# Reshaping a minibinder's interface with an anti-sigma factor antagonist

The target is an anti-sigma factor antagonist from Dactylosporangium, or possibly one domain of it: MTIGEERDTASLFVTADAAGGDTVVLTVSGEVDYETAPELRAAVLGAIEPHPAGVVLDLAGLRFMDSSGLGVIVGGWQRAQQADVRYVLRRVPPVIAEQFEMTGLDKVFTFADDQDDASAA

The starting design is an 84-residue minibinder: SNKEIVKSILKKFMAYGPKTAEEAEEFLEKALEEFEDNPVIKRQLESVLKAVKSGNFDNDPDYIGEEILAALIEALKILEEENQ

Computed backbone of the complex, before any changes:
């Protein structure tokens, strides 16, 4: 099997799926840095814009994030607050959780473990 | 401590959430005055203030917030490394 051209080096993938309770789940995979942060920003803001009841960021597939990525996630939090949209993070990998703890963001964000979406109801 | 200072600034910014470049500049200038004798914090905040003043945020006011947050996060990372 031969691929005849250089691969697109965009190493971020974000999907949006509807979930119960008028909630959008954004599944984030790969790496977020200044080159890919605009894609994450567009996905997060696009999910909030229709004013769903909630947006969930599922970070299980996120392998790397720098300060640009952190800024996007916080910017989404601020936008959700302004729009009265519930903003929840879940399945945060340990390396990413360390970044939240280092910045104190672990005390600002709402986190759901794999079973706690019902806390919003 | 310097880490506690930056965490406090970050929390105030997140709760305040400036909606315009002018509000973001005012927030940063106030923080710069409050911590003027802390060179690590001052340097990071001055860098962000310069970027905000250069006017790259006309299309998305929320992007201004991301730049400030990124700079505060970088300041915390620098302080964490210096505490080694």
């Amino acid at each position: 099997m031969t691929i005849g051209e250089e691969r697109d080096t965009a190493s971020l993938f974000v999907t949006a799926d509807a979930a119960g309770g008028d909630t959008v789940v954004l599944t984030v995979s790969g790496e977020v840095d200044y080159e890919t942060a605009p894609e994450l920003r567009a996905a997060v803001l696009g999910a909030i814009e229709p004013h769903p009841a909630g947006v969930v960021l599922d970070l299980a597939g996120l392998r790397f994030m720098d300060s640009s990525g952190l800024g996007v996630i916080v910017g989404g939090w601020q936008r959700a607050q302004q729009a009265d949209v519930r903003y929840v993070l879940r399945r945060v990998p340990p390396v990413i959780a360390e970044q939240f703890e280092m910045t104190g963001l672990d005390k600002v964000f709402t986190f759901a473990d794999d079973q706690d979406d019902a806390s919003a109801a | 401590s310097n880490k506690e200072i930056v965490k406090s600034i970050l929390k105030k910014f997140m709760a305040y959430g400036p909606k315009t470049a002018e509000e973001a500049e005012e927030f940063l200038e106030k923080a710069l005055e409050e911590f003027e004798d802390n060179p690590v914090i001052k340097r990071q905040l001055e860098s962000v203030l310069k970027a905000v003043k250069s006017g790259n945020f006309d299309n998305d006011p929320d992007y201004i917030g991301e730049e400030i947050l990124a700079a505060l996060i970088e300041a915390l990372k620098i302080l964490e490394e210096e505490n080694q």

The site is mostly helical. It combines a nonpolar surface, including target Leu70, Val74, Trp77, Met102 and Leu105, with polar residues such as Ser67, Gln78 and Thr103 and the positively charged Arg41 and Arg79. The binder meets it with helices 1 and 4.

All structures and binding effects here are computed, not measured. Each variant is built on and compared with the baseline, meaning the best design so far.

## 1. p.Phe13His

Would swapping the baseline for the p.Phe13His variant improve our hit?

No, the prediction is a lateral change. In binder helix 1, Phe13 only grazes target Gln78, while histidine makes a backbone hydrogen bond to it. That bond brings no evident advantage, so Phe13 stays.

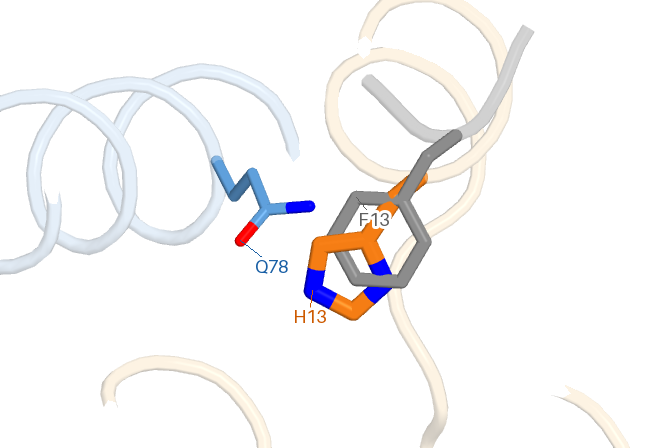
The p.Phe13His replacement beside target Gln78, with the old side chain gray, the new one orange and target residues blue. These views use one predicted model apiece and draw its polar contacts as dashes; a bond that most other predictions lack is treated as absent in the text.

## 2. p.Glu66Ala

Should I expect p.Glu66Ala to leave binding intact, or change it?

Expect a change for the worse. Glu66, in binder helix 4, rests against target Arg41, Gly71 and Val72 and forms a salt bridge with the arginine. Alanine lacks both the reach and the charge, a plausible cause, although the variant cannot be placed reliably on the target. Glu66 is kept.

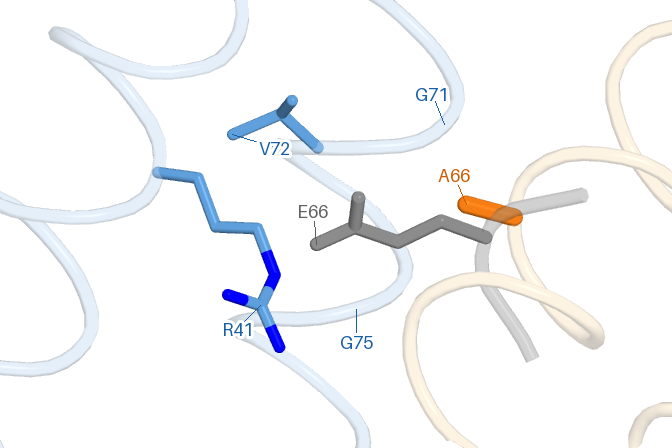
The p.Glu66Ala replacement with target Arg41, Gly71, Val72 and Gly75.

## 3. p.Glu74Ala

Is p.Glu74Ala something I'd regret ordering?

Probably; predicted binding gets worse. Binder Glu74, in helix 4, hydrogen-bonds to target Ser67, which alanine's methyl group cannot do. That may explain the setback, but how this variant sits on the target is uncertain. Glu74 remains.

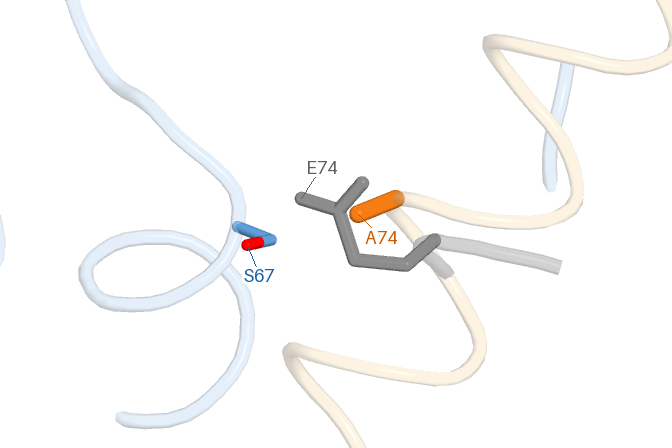
The p.Glu74Ala replacement with target Ser67.

## 4. p.Leu76Ile

How does p.Leu76Ile compare with the baseline?

It is predicted to outperform it. Both side chains at this helix 4 position lie against target Thr103. Elsewhere, binder Glu66 loses contact with target Gly71, and binder Ile73 with target Thr103. Isoleucine branches nearer the backbone and might fit more snugly, but the contacts do not explain the gain. Ile76 joins the baseline.

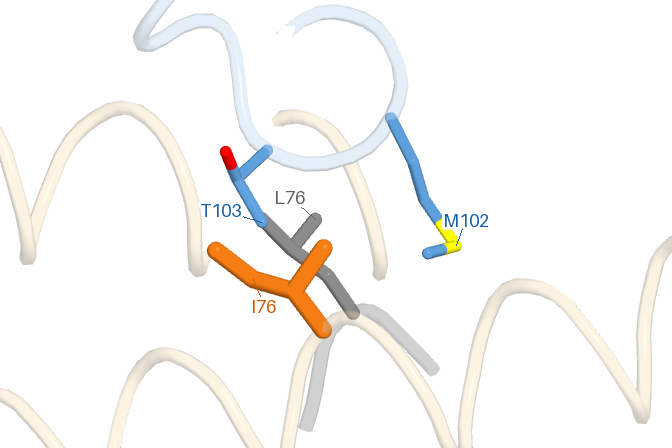
The p.Leu76Ile replacement with target Met102 and Thr103.

## 5. p.Phe13His

With Ile76 in place, would ordering p.Phe13His give me a better binder?

No, a worse one is predicted. Histidine again trades a faint contact with target Gln78 for a backbone hydrogen bond. This time binder Met14 loses its own backbone bond to Gln78, while binder Leu10 gains contact with target Thr103. The lost bond may be why a previously neutral replacement now carries a cost. Phe13 stays.

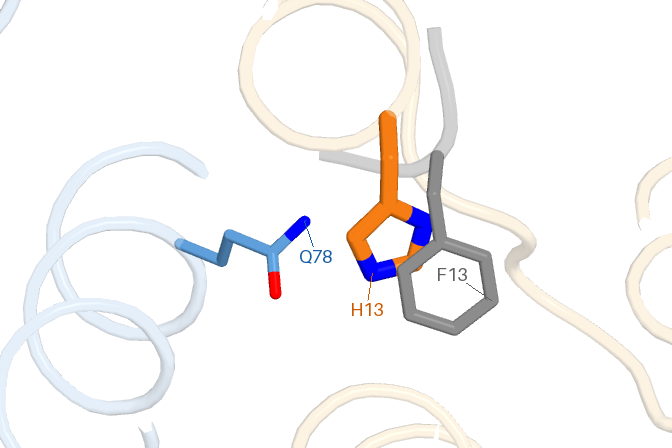
The p.Phe13His replacement with target Gln78.

## 6. p.Lys77Phe

Good or bad for binding: p.Lys77Phe?

Good, with a large predicted gain. In binder helix 4, Lys77 lies against only target Met102, whereas phenylalanine reaches Leu70, Gln99, Met102 and Thr103. A broad, uncharged ring probably covers this partly nonpolar patch better than a flexible, charged chain does. Phe77 is carried forward with Ile76.

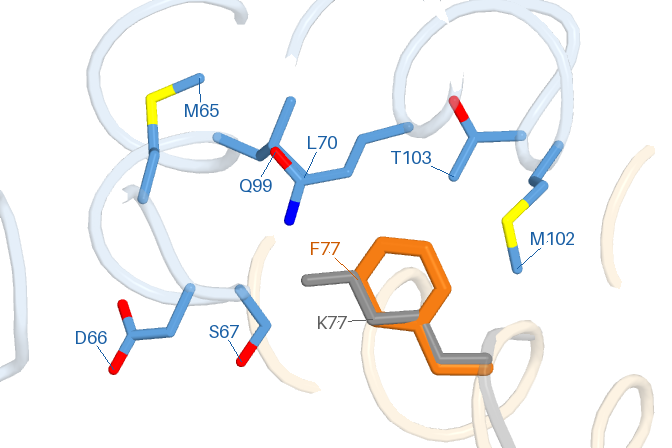
The p.Lys77Phe replacement among target residues including Leu70, Gln99, Met102 and Thr103.

## 7. p.Phe77Tyr

Would moving to the p.Phe77Tyr variant improve our hit?

No, it is a predicted setback. Tyrosine keeps the contact with target Met102, adds Ser67 and hydrogen-bonds to Gln99, but gives up phenylalanine's packing against Leu70, Gln99 and Thr103. Accommodating the hydroxyl seems to cost more in fit than the bond repays. Phe77 is retained.

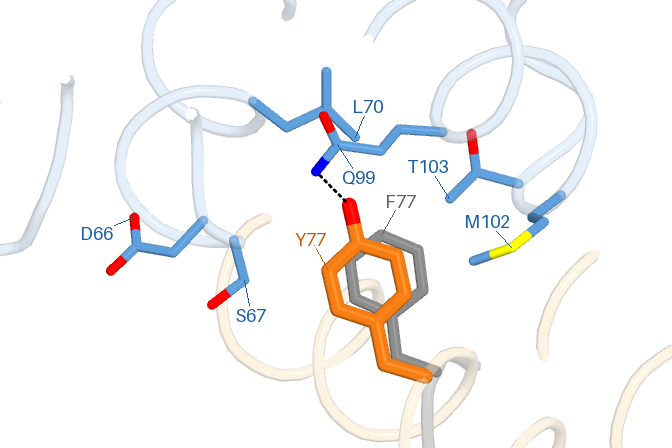
The p.Phe77Tyr replacement with target Asp66, Ser67, Leu70, Gln99, Met102 and Thr103.

## 8. p.Asp62Ser

Should p.Asp62Ser leave binding as it is, or alter it?

The modelled binding becomes much worse. Asp62, in binder helix 4, forms a salt bridge with target Arg79, while serine hydrogen-bonds to target Arg41 instead. Binder Lys7 gains a hydrogen bond to the target Met102 backbone, and binder Phe77 meets target Ser67. These additions apparently cannot make up for the missing charge pair, and Asp62 stays.

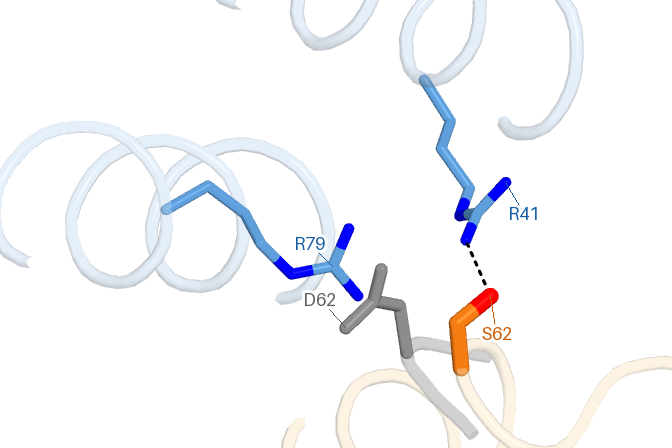
The p.Asp62Ser replacement with target Arg41 and Arg79.

## 9. p.Asp62Arg

Would I regret ordering p.Asp62Arg?

Probably; predicted binding falls sharply. The salt bridge to target Arg79 gives way to two neighbouring positive charges, which likely repel. The loss comes despite new contacts from binder Lys7 to the target Met102 backbone and from binder Ala70 to target Ser67. The baseline is unchanged.

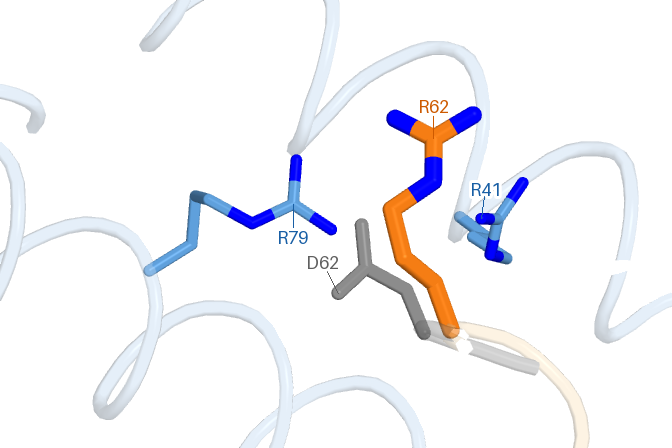
The p.Asp62Arg replacement with target Arg41 and Arg79.

## 10. p.Ile76Ser

How does p.Ile76Ser fare against the baseline?

It is expected to underperform by a wide margin. Binder Ile76 sits against target Thr103, which serine scarcely reaches. Binder Lys7 gains contact with target Gly104, while binder Glu66 loses target Val72. Since both leucine and isoleucine make the Thr103 contact, position 76 seems to need nonpolar bulk. Ile76 is kept.

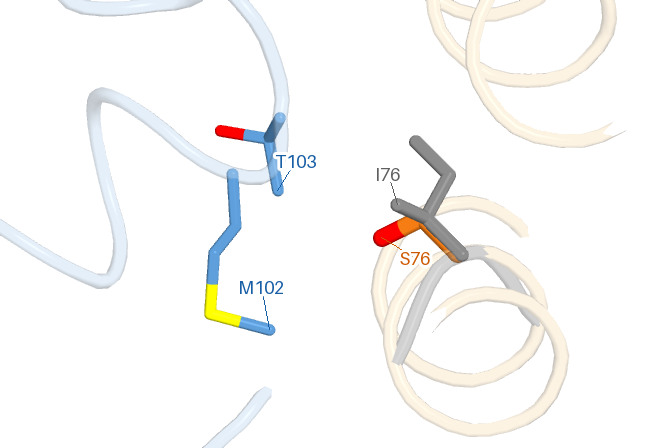
The p.Ile76Ser replacement with target Met102 and Thr103.

## 11. p.Asp62Glu

Would ordering p.Asp62Glu give me a better binder than I have now?

No, the prediction is an equivalent binder. Glutamate is one carbon longer but preserves the salt bridge to target Arg79. This suggests that negative charge matters more than exact length at binder position 62. With nothing gained, Asp62 remains.

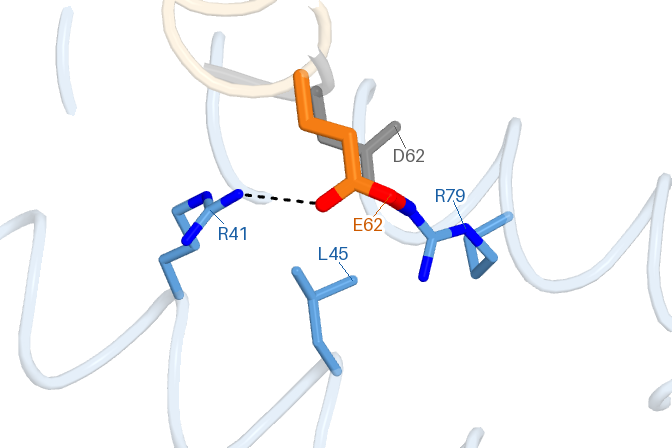
The p.Asp62Glu replacement with target Arg41, Leu45 and Arg79.

## 12. p.Leu10Met

Is p.Leu10Met good or bad for binding?

Neither, as modelled. In binder helix 1, Leu10 only brushes target Thr103 and Leu105, while the longer, more flexible methionine settles against both. Binder Lys7 also bonds to the target Met102 backbone, binder Asp60 pairs with target Arg41, and binder Phe77 reaches target Ser67. Extra contacts evidently do not guarantee a better result, and Leu10 stays.

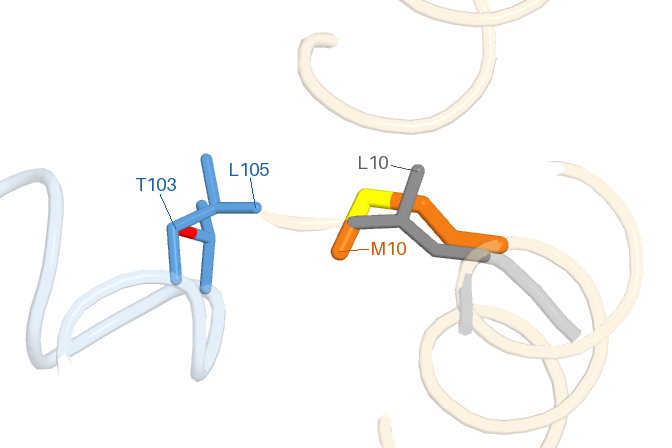
The p.Leu10Met replacement with target Thr103 and Leu105.

## 13. p.Phe77Ile

Would trading the baseline for p.Phe77Ile be an improvement?

No, a large setback is predicted. Isoleucine retains target Met102 but loses Leu70, Gln99 and Thr103. Being nonpolar appears insufficient at binder position 77, where the ring's reach and flat shape probably matter too. Phe77 keeps its place.

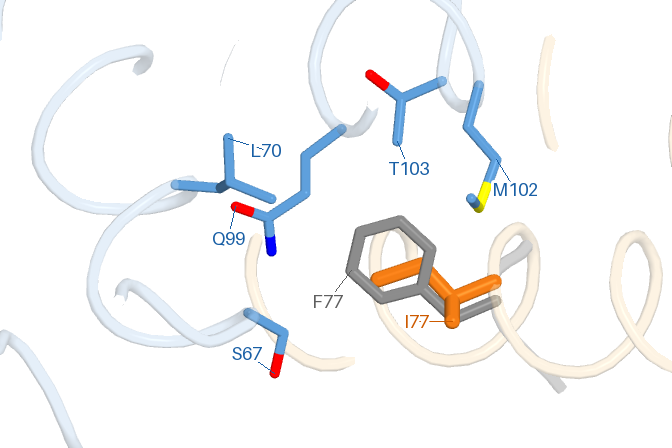
The p.Phe77Ile replacement with target Ser67, Leu70, Gln99, Met102 and Thr103.

## 14. p.Asp62Pro

Should I expect binding to hold steady or shift with p.Asp62Pro?

Expect it to worsen. Proline makes only a glancing contact with target Arg79, and the lost salt bridge is the likely cause. Binder Tyr63 gains contact with target Leu45, and binder Glu66 hydrogen-bonds to the target Val72 backbone, which may soften the loss relative to serine or arginine. Asp62 is retained.

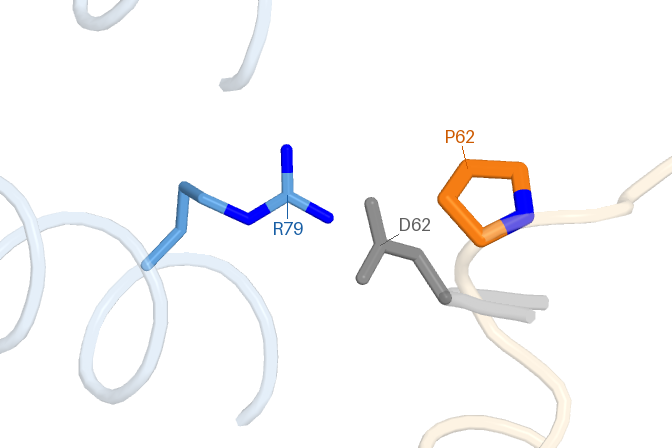
The p.Asp62Pro replacement with target Arg79.

## 15. p.Met14Trp

Is p.Met14Trp an order I'd regret?

Probably; computed binding is far worse. From binder helix 1, Met14 nestles among target Val74, Trp77, Leu105 and Val108 and makes a backbone hydrogen bond to Gln78. A rigid indole may be too large for that hydrophobic cluster, though there is no dependable structure of the variant complex to confirm it. Met14 stays.

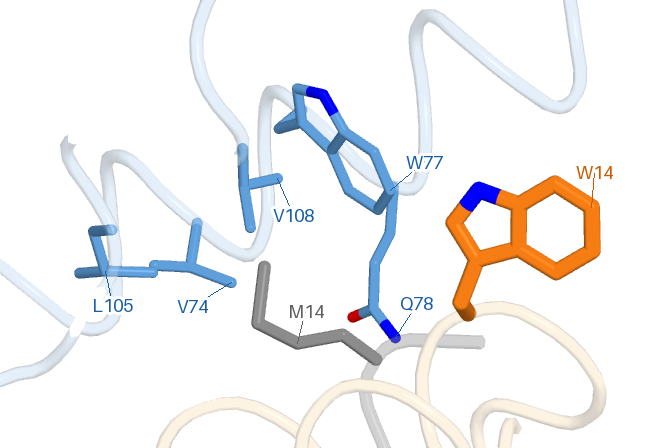
The p.Met14Trp variant overlaid on the earlier design's pose, with target Val74, Trp77, Gln78, Leu105 and Val108.

## 16. p.Lys11Val

How does p.Lys11Val affect this binder?

It is predicted to underperform the baseline. Lys11, in binder helix 1, just skims target Gly104, and valine makes no consistent target contact. Binder Lys7, Asp60 and Phe77 gain contacts with target Met102, Arg41 and Ser67, respectively, so the contacts leave the decline unexplained. Valine's low helix propensity is one possible cause. Lys11 remains.

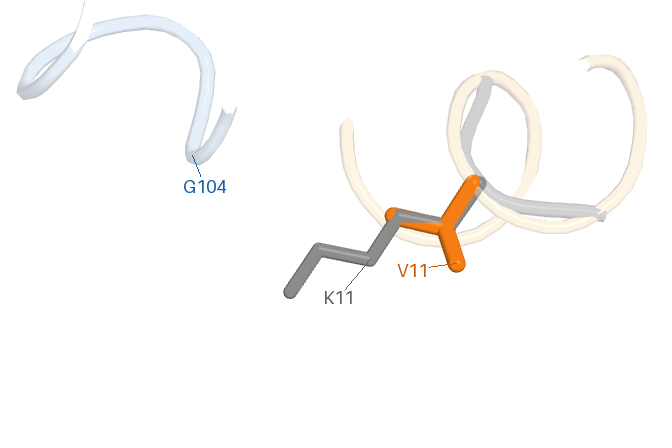
The p.Lys11Val replacement with target Gly104.

## 17. p.Phe77Asp

Would I get a better binder by ordering p.Phe77Asp?

No, a much worse one is predicted. The ring's contacts with target Leu70, Gln99, Met102 and Thr103 dwindle to a faint touch on Met102, although binder Ala70 gains contact with target Ser67. Aspartate is probably too short and too polar for this patch. Phe77 is kept.

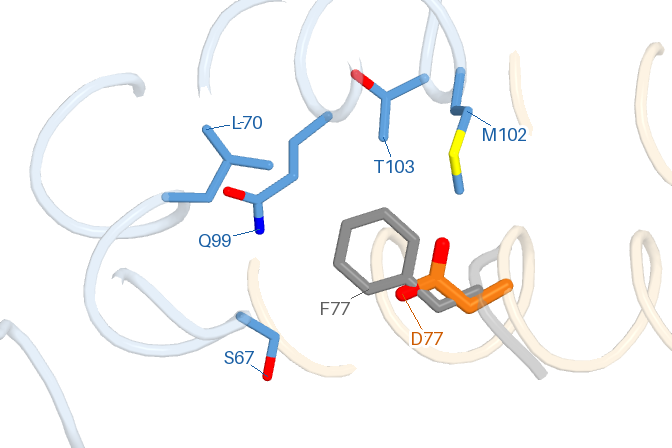
The p.Phe77Asp replacement with target Ser67, Leu70, Gln99, Met102 and Thr103.

## 18. p.Gly17Tyr

Good or bad for binding: p.Gly17Tyr?

Bad, with a large predicted loss. Gly17 lies in a binder loop, in marginal contact with target Gln78 and Gln82. Tyrosine leans against Gln78, a contact that does not itself explain the loss. Its bulk may disturb the loop or the approach to this polar surface. The variant is set aside.

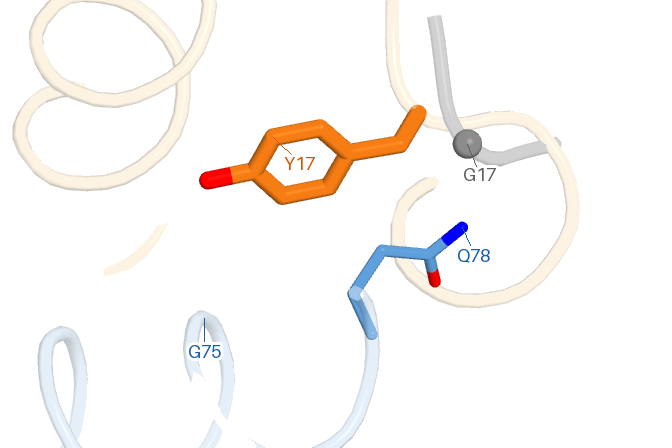
The p.Gly17Tyr replacement with target Gly75 and Gln78.

## 19. p.Gly17Asp

Would swapping the baseline for the p.Gly17Asp variant improve our hit?

Yes, a large improvement is predicted. Where glycine hardly engages the target, aspartate rests against Gln78 and forms a salt bridge with Arg79. Binder Asp62, Ile73 and Phe77 also gain packing against target Arg79, Thr103 and Ser67, respectively. Tyrosine reaches Gln78 too, so the benefit more likely comes from placing a compact negative charge beside the arginine. Asp17 is carried forward.

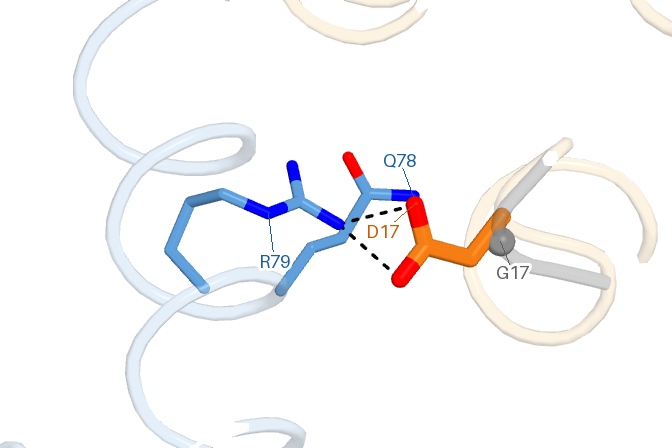
The p.Gly17Asp replacement with target Gln78 and Arg79.

## The resulting design

The best design overall carries p.Gly17Asp/p.Leu76Ile/p.Lys77Phe and is predicted to bind far better than the starting design, with a confidently modelled interface.

Its sequence is: SNKEIVKSILKKFMAYDPKTAEEAEEFLEKALEEFEDNPVIKRQLESVLKAVKSGNFDNDPDYIGEEILAALIEAIFILEEENQ

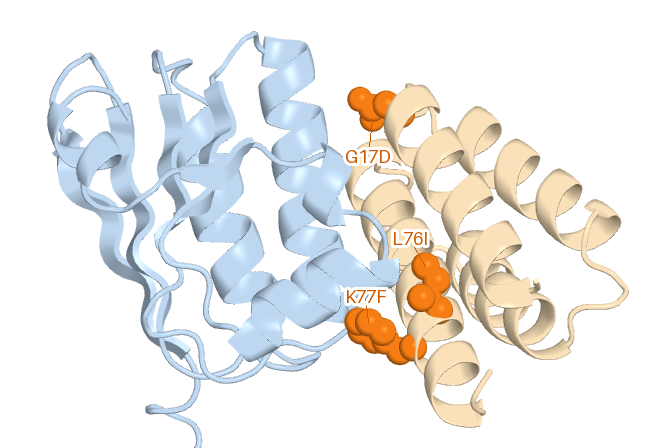
The whole final complex, with the target pale blue, the binder pale orange and side chains that differ from the start as orange spheres.

## What does this target want from a binder?

The predictions favor acidic side chains facing the target's arginines. Target Arg79 pairs with binder Asp17 and with either aspartate or glutamate at position 62. Target Arg41 pairs with binder Glu66, and another acid, binder Glu74, hydrogen-bonds to target Ser67.

They also favor nonpolar side chains of particular shapes. Binder Met14 fits among target Val74, Trp77, Leu105 and Val108, binder Ile76 rests on target Thr103, and binder Phe77 spans the patch around target Leu70 and Met102. Binder Lys7, Asp60, Tyr63, Leu69, Ile73 and Glu80 complete the interface, but their preferences are untested.

The predictions argue against removing the negative charge at binder positions 62, 66 or 74, and against tryptophan at 14, tyrosine at 17 or serine at 76. They likewise disfavor exchanging Phe77 for tyrosine, isoleucine or aspartate. At the binder's margins, valine at 11 is a predicted loss, histidine at 13 is neutral at best, and methionine at 10 adds nothing. Overall, they favor matching the target's charge and shape over simply adding contacts.